Interviewer: We start with a nanobody against a heavy metal-associated domain protein from Prevotellaceae.

Target: MKKMVLALAALLCMGAANAKTVKTTFEVNGNCENMCKPTIEKAAQRVPGVVSAKWNVKTHQLSLVYNDTQTSPEKVQKAIAAKGYDAGKVRATDAAYNSLHKCCQYKRK

Starting nanobody: QLQLVESGGGLVQAGGSMRLSCAASRNIDDFNLGWHRQAPGKQRELVAKITDDIPFYADSVKGRFTISRDNTKNTVYLQMNSLKVEDTAVYYCAAVDEEDMILYWGQGTQVTVSS

Predicted complex (target, then binder):
């Protein structure tokens, strides 16, 4: 009885700690360190469940560490796109993109 | 390559306060630091984090908890005020290396809030 309960509790704790926090990377368009990077990172970091987000201006890659029971890459991409930056497969609206500072208006595809 | 050790947990009455500490085995300047918790029967959740000295909090603790760091002591803190029974959980310190985004965990400290 106690051994089965302890084993179940230990398994749940270990599984939750290791299986629930994951790292991924996706493209976020942007072109400057001083304005794009803080905006993109803050938009991602404010999503509940995001542990860390870092965007590289040279590679256009956002590295994301997140809790997969609280959020997903798609939710983070939508939050970034709401600020005017195309993220992963999520395209920002033309209105949001056109509201970016001129120095942040990268060439869209 | 980074070890994190939590301390300061224990038993406290509802409405009380408690401060958790997390000592790191080396310099934490290049780490994003946070506190997570796992209540009985629930999934682990991010409670608070600090990035570039800007804190973020879960809605359930906003206004009651404060995260801070002291890089000269390689330590991150969680000040918990106005504690509620639902704050009962194991609290884990976590660090993410900004260079490679590797996640490190502490062993956890139990916080029990009694009514």

How does it sit?

Designer: All structures and outcomes here are computed predictions, not measurements. Numbering runs sequentially along each chain. The nanobody's CDR3 loop covers the target's strands, with Val96 on target Ser52, Leu103 on target Thr21, and Met101 among target Lys23, Ser52, Ala53, Lys54, Ser63 and Val65. CDR1 also reaches Ser52, CDR2 meets the helix around target Gln45, and the framework hydrogen-bonds to target Asn67 and Gln70.

Interviewer: In the first round, do the binder mutations N32Q and M101W cost us any binding?

Designer: Yes, predicted binding drops, and the starting design remains the running best. Asn32 in CDR1 hydrogen-bonds to target Ser52, while flexible Met101 lies across the strands. Both replacements are larger and may fit poorly, but the variant has no reliable pose to inspect.

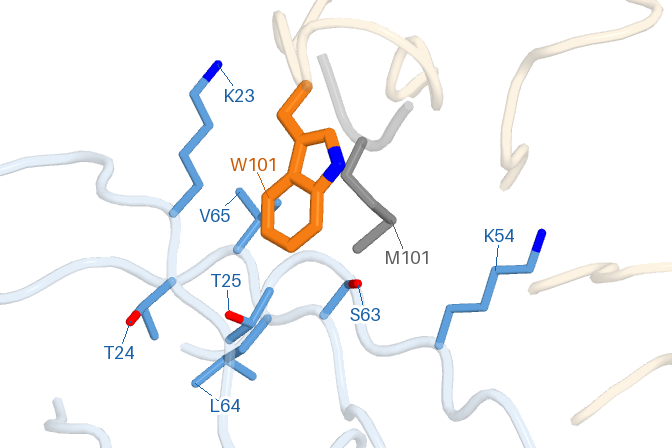
M101W near target Lys23, Lys54 and Ser63, with the old side chain gray, the new one orange and target residues blue. Each close-up shows one of several predicted models, with close polar atoms joined by dashes; the description keeps to bonds found in a majority of the models.

Interviewer: Does E98R strengthen the binder's hold?

Designer: Yes, the modelled hold is stronger, making this the running best. In CDR3, Glu98 only grazes target Lys54, whereas Arg98 and its neighbor Glu99 both form backbone hydrogen bonds with it. Arginine may help the loop settle against that strand.

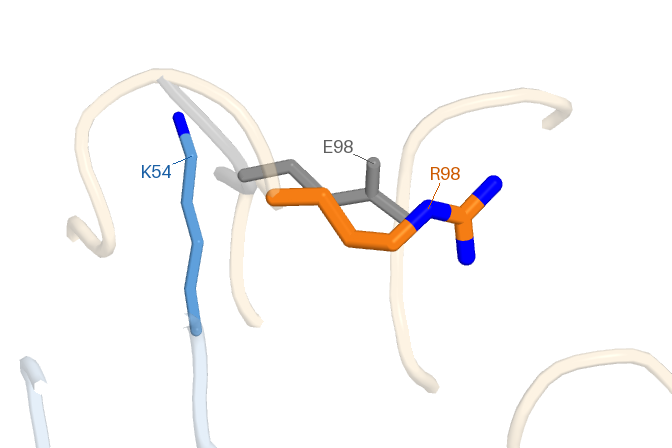
E98R beside target Lys54.

Interviewer: Does binding rise after M101V and L103N?

Designer: No, it is predicted to fall sharply, with no dependable pose. Valine probably cannot span the strands as methionine does, and asparagine puts a polar group where leucine rests on target Thr21.

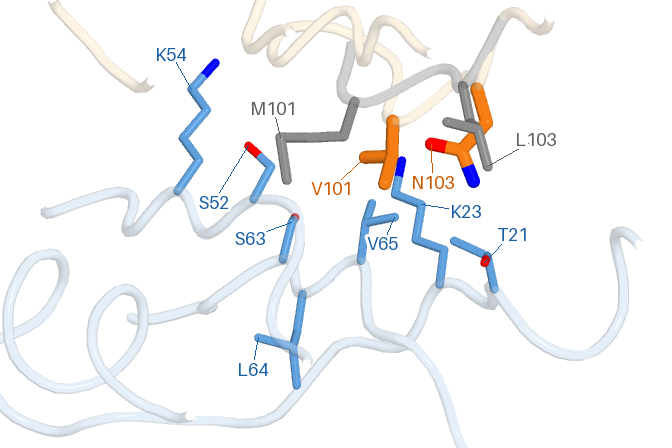
M101V and L103N, overlaid on the earlier pose, near target Thr21, Lys23 and Ser52.

Interviewer: Is there a cost to R98S with L103K?

Designer: Yes, a large predicted loss, and the placement becomes uncertain. Serine may not sustain Arg98's backbone bond to target Lys54, while lysine brings charge to the packing against target Thr21.

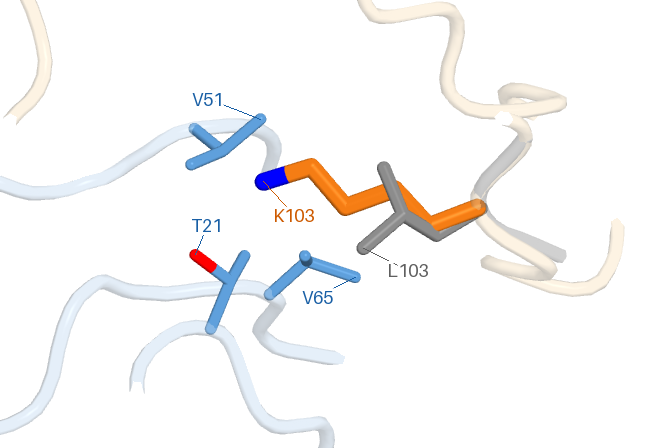
L103K, overlaid on the earlier pose, near target Thr21, Val51 and Val65.

Interviewer: Do V96K and M101K tighten the grip?

Designer: No, the computed grip is far weaker, with no clear pose. Val96 sits against target Ser52 and Val65, beside Met101's patch. Burying positive charges there, near target Lys23 and Lys54, is probably costly.

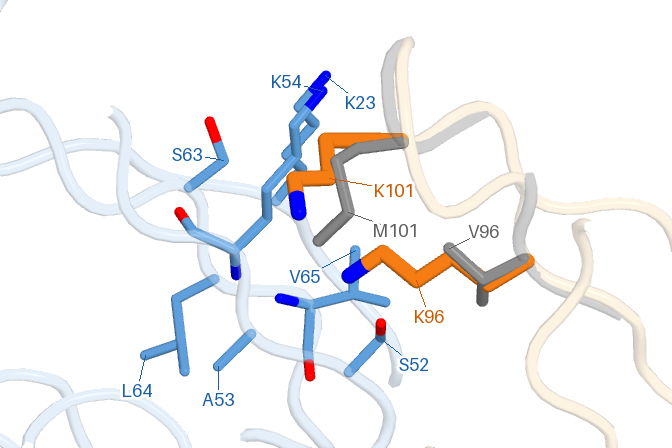
V96K and M101K, overlaid on the earlier pose, near target Lys23, Ser52 and Lys54.

Interviewer: Tell me whether binding rises after D100R and L103H.

Designer: No, predicted binding falls steeply. Asp100 in CDR3 has a backbone hydrogen bond to target Lys23, which might repel arginine, and histidine may suit target Thr21 less than leucine does. The new contacts are too uncertain to tell.

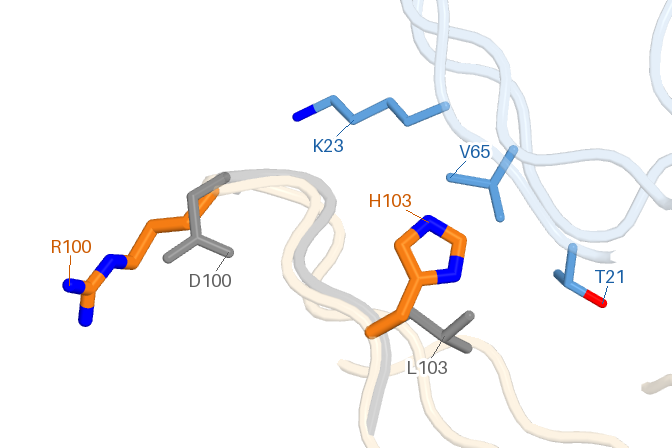
D100R and L103H, overlaid on the earlier pose, near target Thr21 and Lys23.

Interviewer: Does F56Y cost us anything?

Designer: No, predicted binding holds about level, and the running best keeps phenylalanine. In CDR2, Phe56 leans on target Arg46. Tyrosine preserves the ring and touches target Gln45 too, without evident benefit.

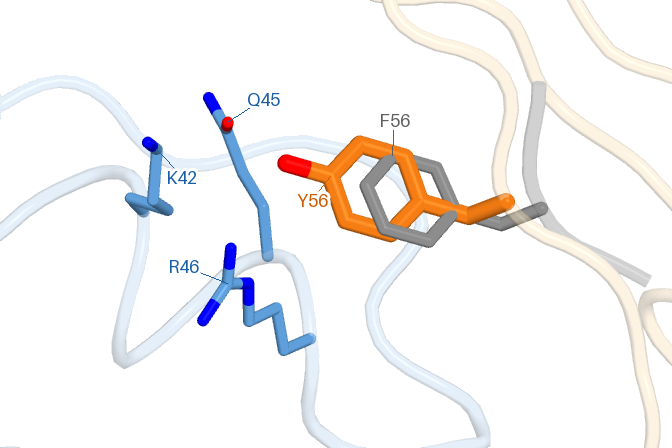
F56Y near target Lys42, Gln45 and Arg46.

Interviewer: Do T51S and M101Y strengthen binding?

Designer: No, it is predicted to be much weaker, and the pose is unreliable. Thr51 in CDR2 only brushes target Gln45, so a rigid ring in Met101's closely packed site is the likelier problem, though this round cannot separate them.

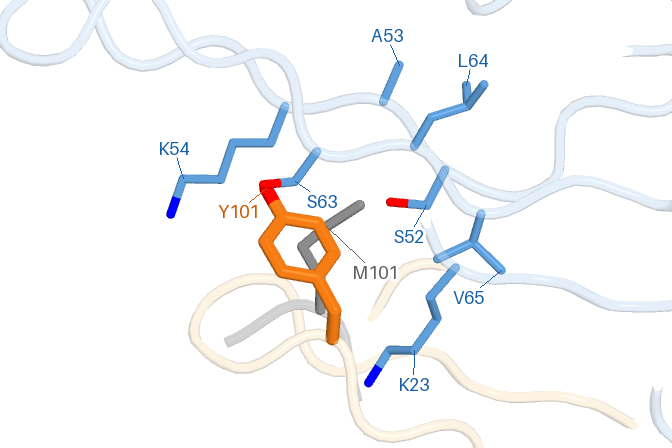
M101Y among target Lys23, Ser52, Lys54 and Ser63.

Interviewer: Does binding go up with R98E and E99D?

Designer: No, computed binding goes far down, leaving no trustworthy pose. Arg98 and Glu99 both make backbone bonds to target Lys54, and Glu99 adds a salt bridge here. Restoring Glu98 undoes the earlier mutation, and the shorter aspartate may reach the lysine poorly.

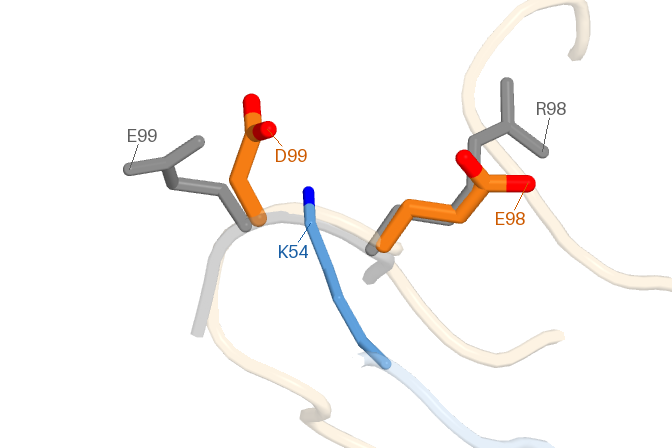
R98E and E99D, overlaid on the earlier pose, beside target Lys54.

Interviewer: Do we give up any binding with F56L and L103T?

Designer: Yes, a great deal in the prediction. Smaller side chains replace the ring on target Arg46 and the leucine on target Thr21. Packing may thin at either site, but the variant cannot be placed with confidence.

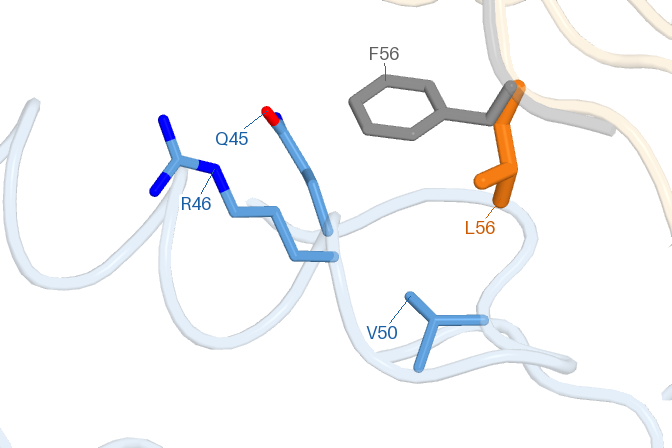
F56L, overlaid on the earlier pose, near target Gln45 and Arg46.

Interviewer: Do N32W and I54E improve the hold?

Designer: No, the expected hold is far weaker, and its geometry is unclear. Ile54 in CDR2 has no consistent target contact, so suspicion falls more on bulky tryptophan displacing Asn32's hydrogen bond to target Ser52.

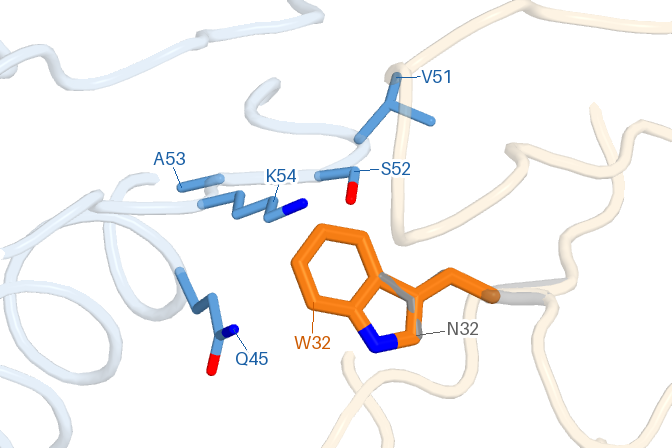
N32W, overlaid on the earlier pose, near target Val51, Ser52 and Ala53.

Interviewer: Does binding rise after L103R alone?

Designer: No, predicted binding falls heavily, with no convincing pose. This round isolates position 103: replacing the leucine on target Thr21 can be enough to unsettle the interface. The site seems to need compact, nonpolar packing, which fits the other losses involving it.

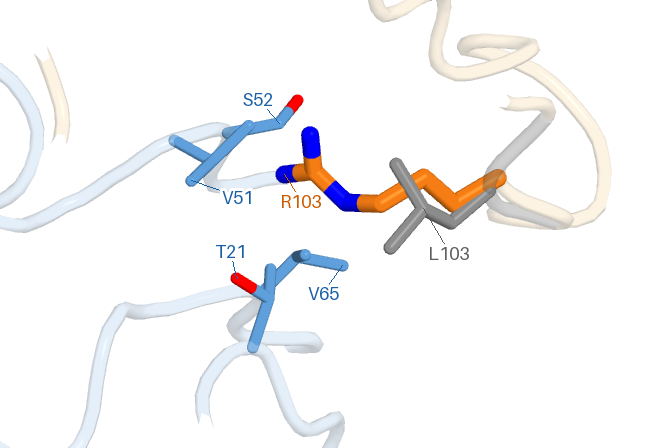
L103R, overlaid on the earlier pose, near target Thr21, Val51 and Val65.

Interviewer: Do K49Y and L103S carry a cost?

Designer: Yes, a large predicted one, and the new contacts are unresolved. Lys49 in CDR2 hydrogen-bonds to the backbone of target Gln45 and Val50, an arrangement tyrosine is unlikely to reproduce. Serine also removes most of Leu103's packing surface.

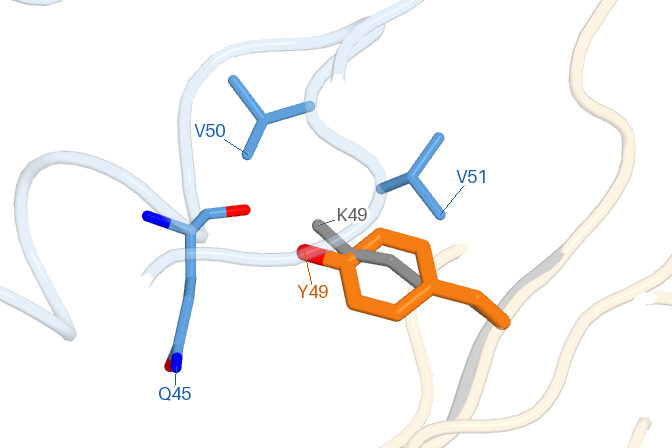
K49Y, overlaid on the earlier pose, near target Gln45, Val50 and Val51.

Interviewer: Do N32D and T51I strengthen the hold?

Designer: Yes, predicted binding is far stronger, and both join Arg98 in the running best. Asp32 keeps the hydrogen bond to target Ser52 and also packs against it, while Ile51 makes fuller contact with target Gln45. Binder Arg98 gains a salt bridge to target Glu41 and a bond to target Ala53's backbone. Binder Lys49 gains a bond to target Val47's backbone but stops resting on target Val51. Aspartate may suit this lysine-rich face, and isoleucine offers more packing surface, but neither can take sole credit.

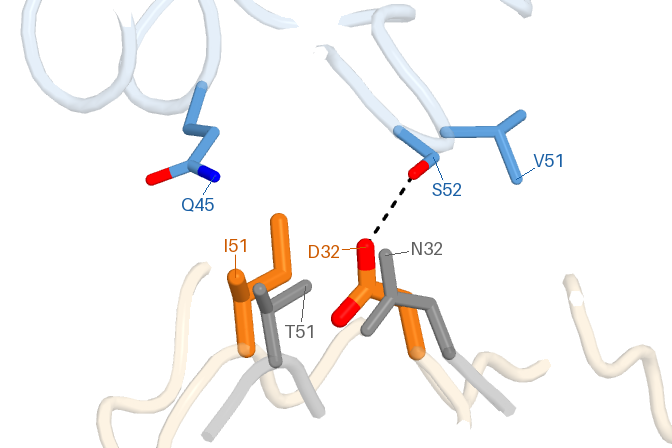
N32D and T51I near target Gln45, Val51 and Ser52.

Interviewer: Tell me whether binding rises after I51N and F56G.

Designer: Yes, it rises in the prediction, and both mutations enter the running best. Asn51 still lies against target Gln45 and adds a hydrogen bond to target Val51's backbone. Gly56 gives up the ring's contacts with target Gln45 and Arg46, and binder Lys49 loses its bond to target Val47. The new bond, or greater loop flexibility, may outweigh those losses.

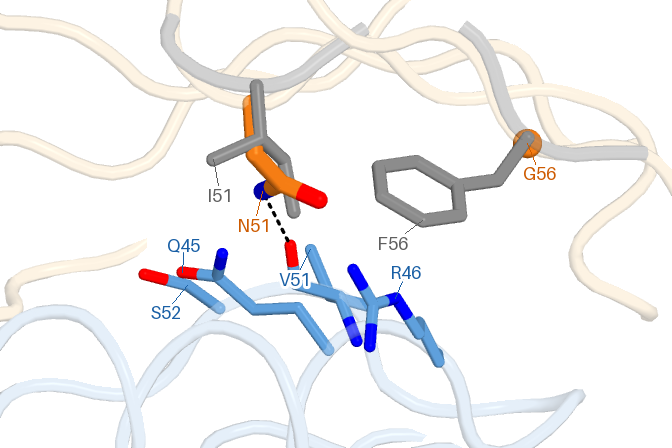
I51N and F56G near target Gln45, Arg46 and Val51.

Interviewer: Do N51L and I102W cost us binding?

Designer: Yes, modelled binding weakens, so neither is kept. Leu51 touches target Gln45 and Val51 but lacks asparagine's hydrogen bond, which may matter. Position 102 in CDR3 has no stable target contact either way. Binder Lys49 regains its bond to target Val47, and binder Arg98 escapes the like charge of target Lys37, so the contacts only partly explain the decline.

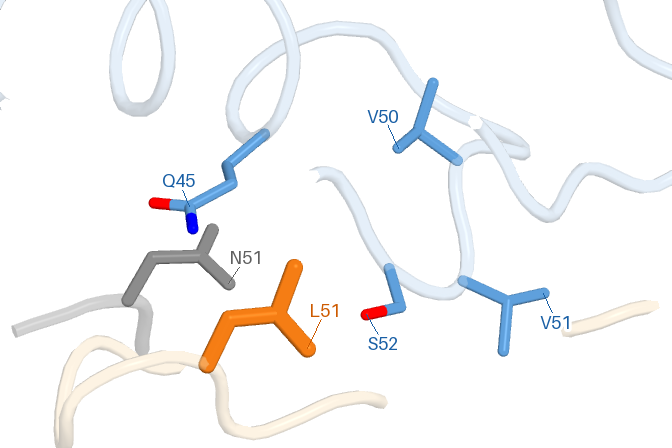
N51L near target Gln45, Val50 and Val51.

Interviewer: Which design comes out best overall?

Designer: The one carrying N32D, T51N, F56G and E98R. It is predicted to bind far better than the start, with a confidently modelled interface.

Its sequence: QLQLVESGGGLVQAGGSMRLSCAASRNIDDFDLGWHRQAPGKQRELVAKINDDIPGYADSVKGRFTISRDNTKNTVYLQMNSLKVEDTAVYYCAAVDREDMILYWGQGTQVTVSS

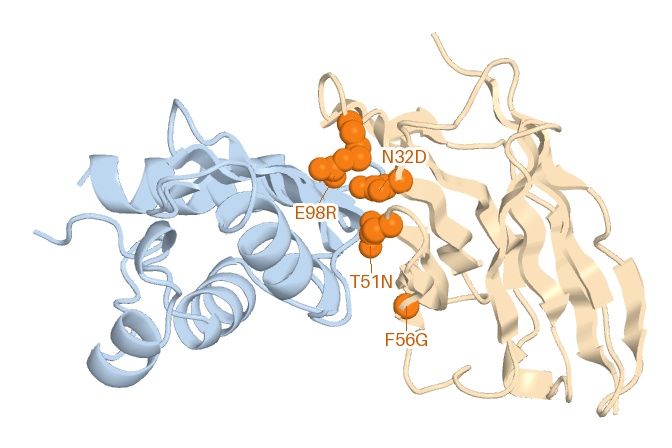
The final complex, with the target pale blue, the binder pale orange and side chains that differ from the start as orange spheres.

Interviewer: What does this target want from a binder?

Designer: The predictions favor nonpolar packing across its strands from binder Val96, Met101 and Leu103, surrounded by polar contacts. Those come from Asp32 on target Ser52, Lys49 and Asn51 bonding to the target's backbone, and Arg98 and Glu99 along target Lys54, with the arginine also reaching target Glu41. Position 56 needs no ring, at least alongside Asn51.

They disfavor charged or polar replacements for Leu103, most clearly arginine. Replacing Met101 or Lys49, putting lysine at 96, or enlarging residue 32 also looks risky, although that evidence comes only from paired mutations.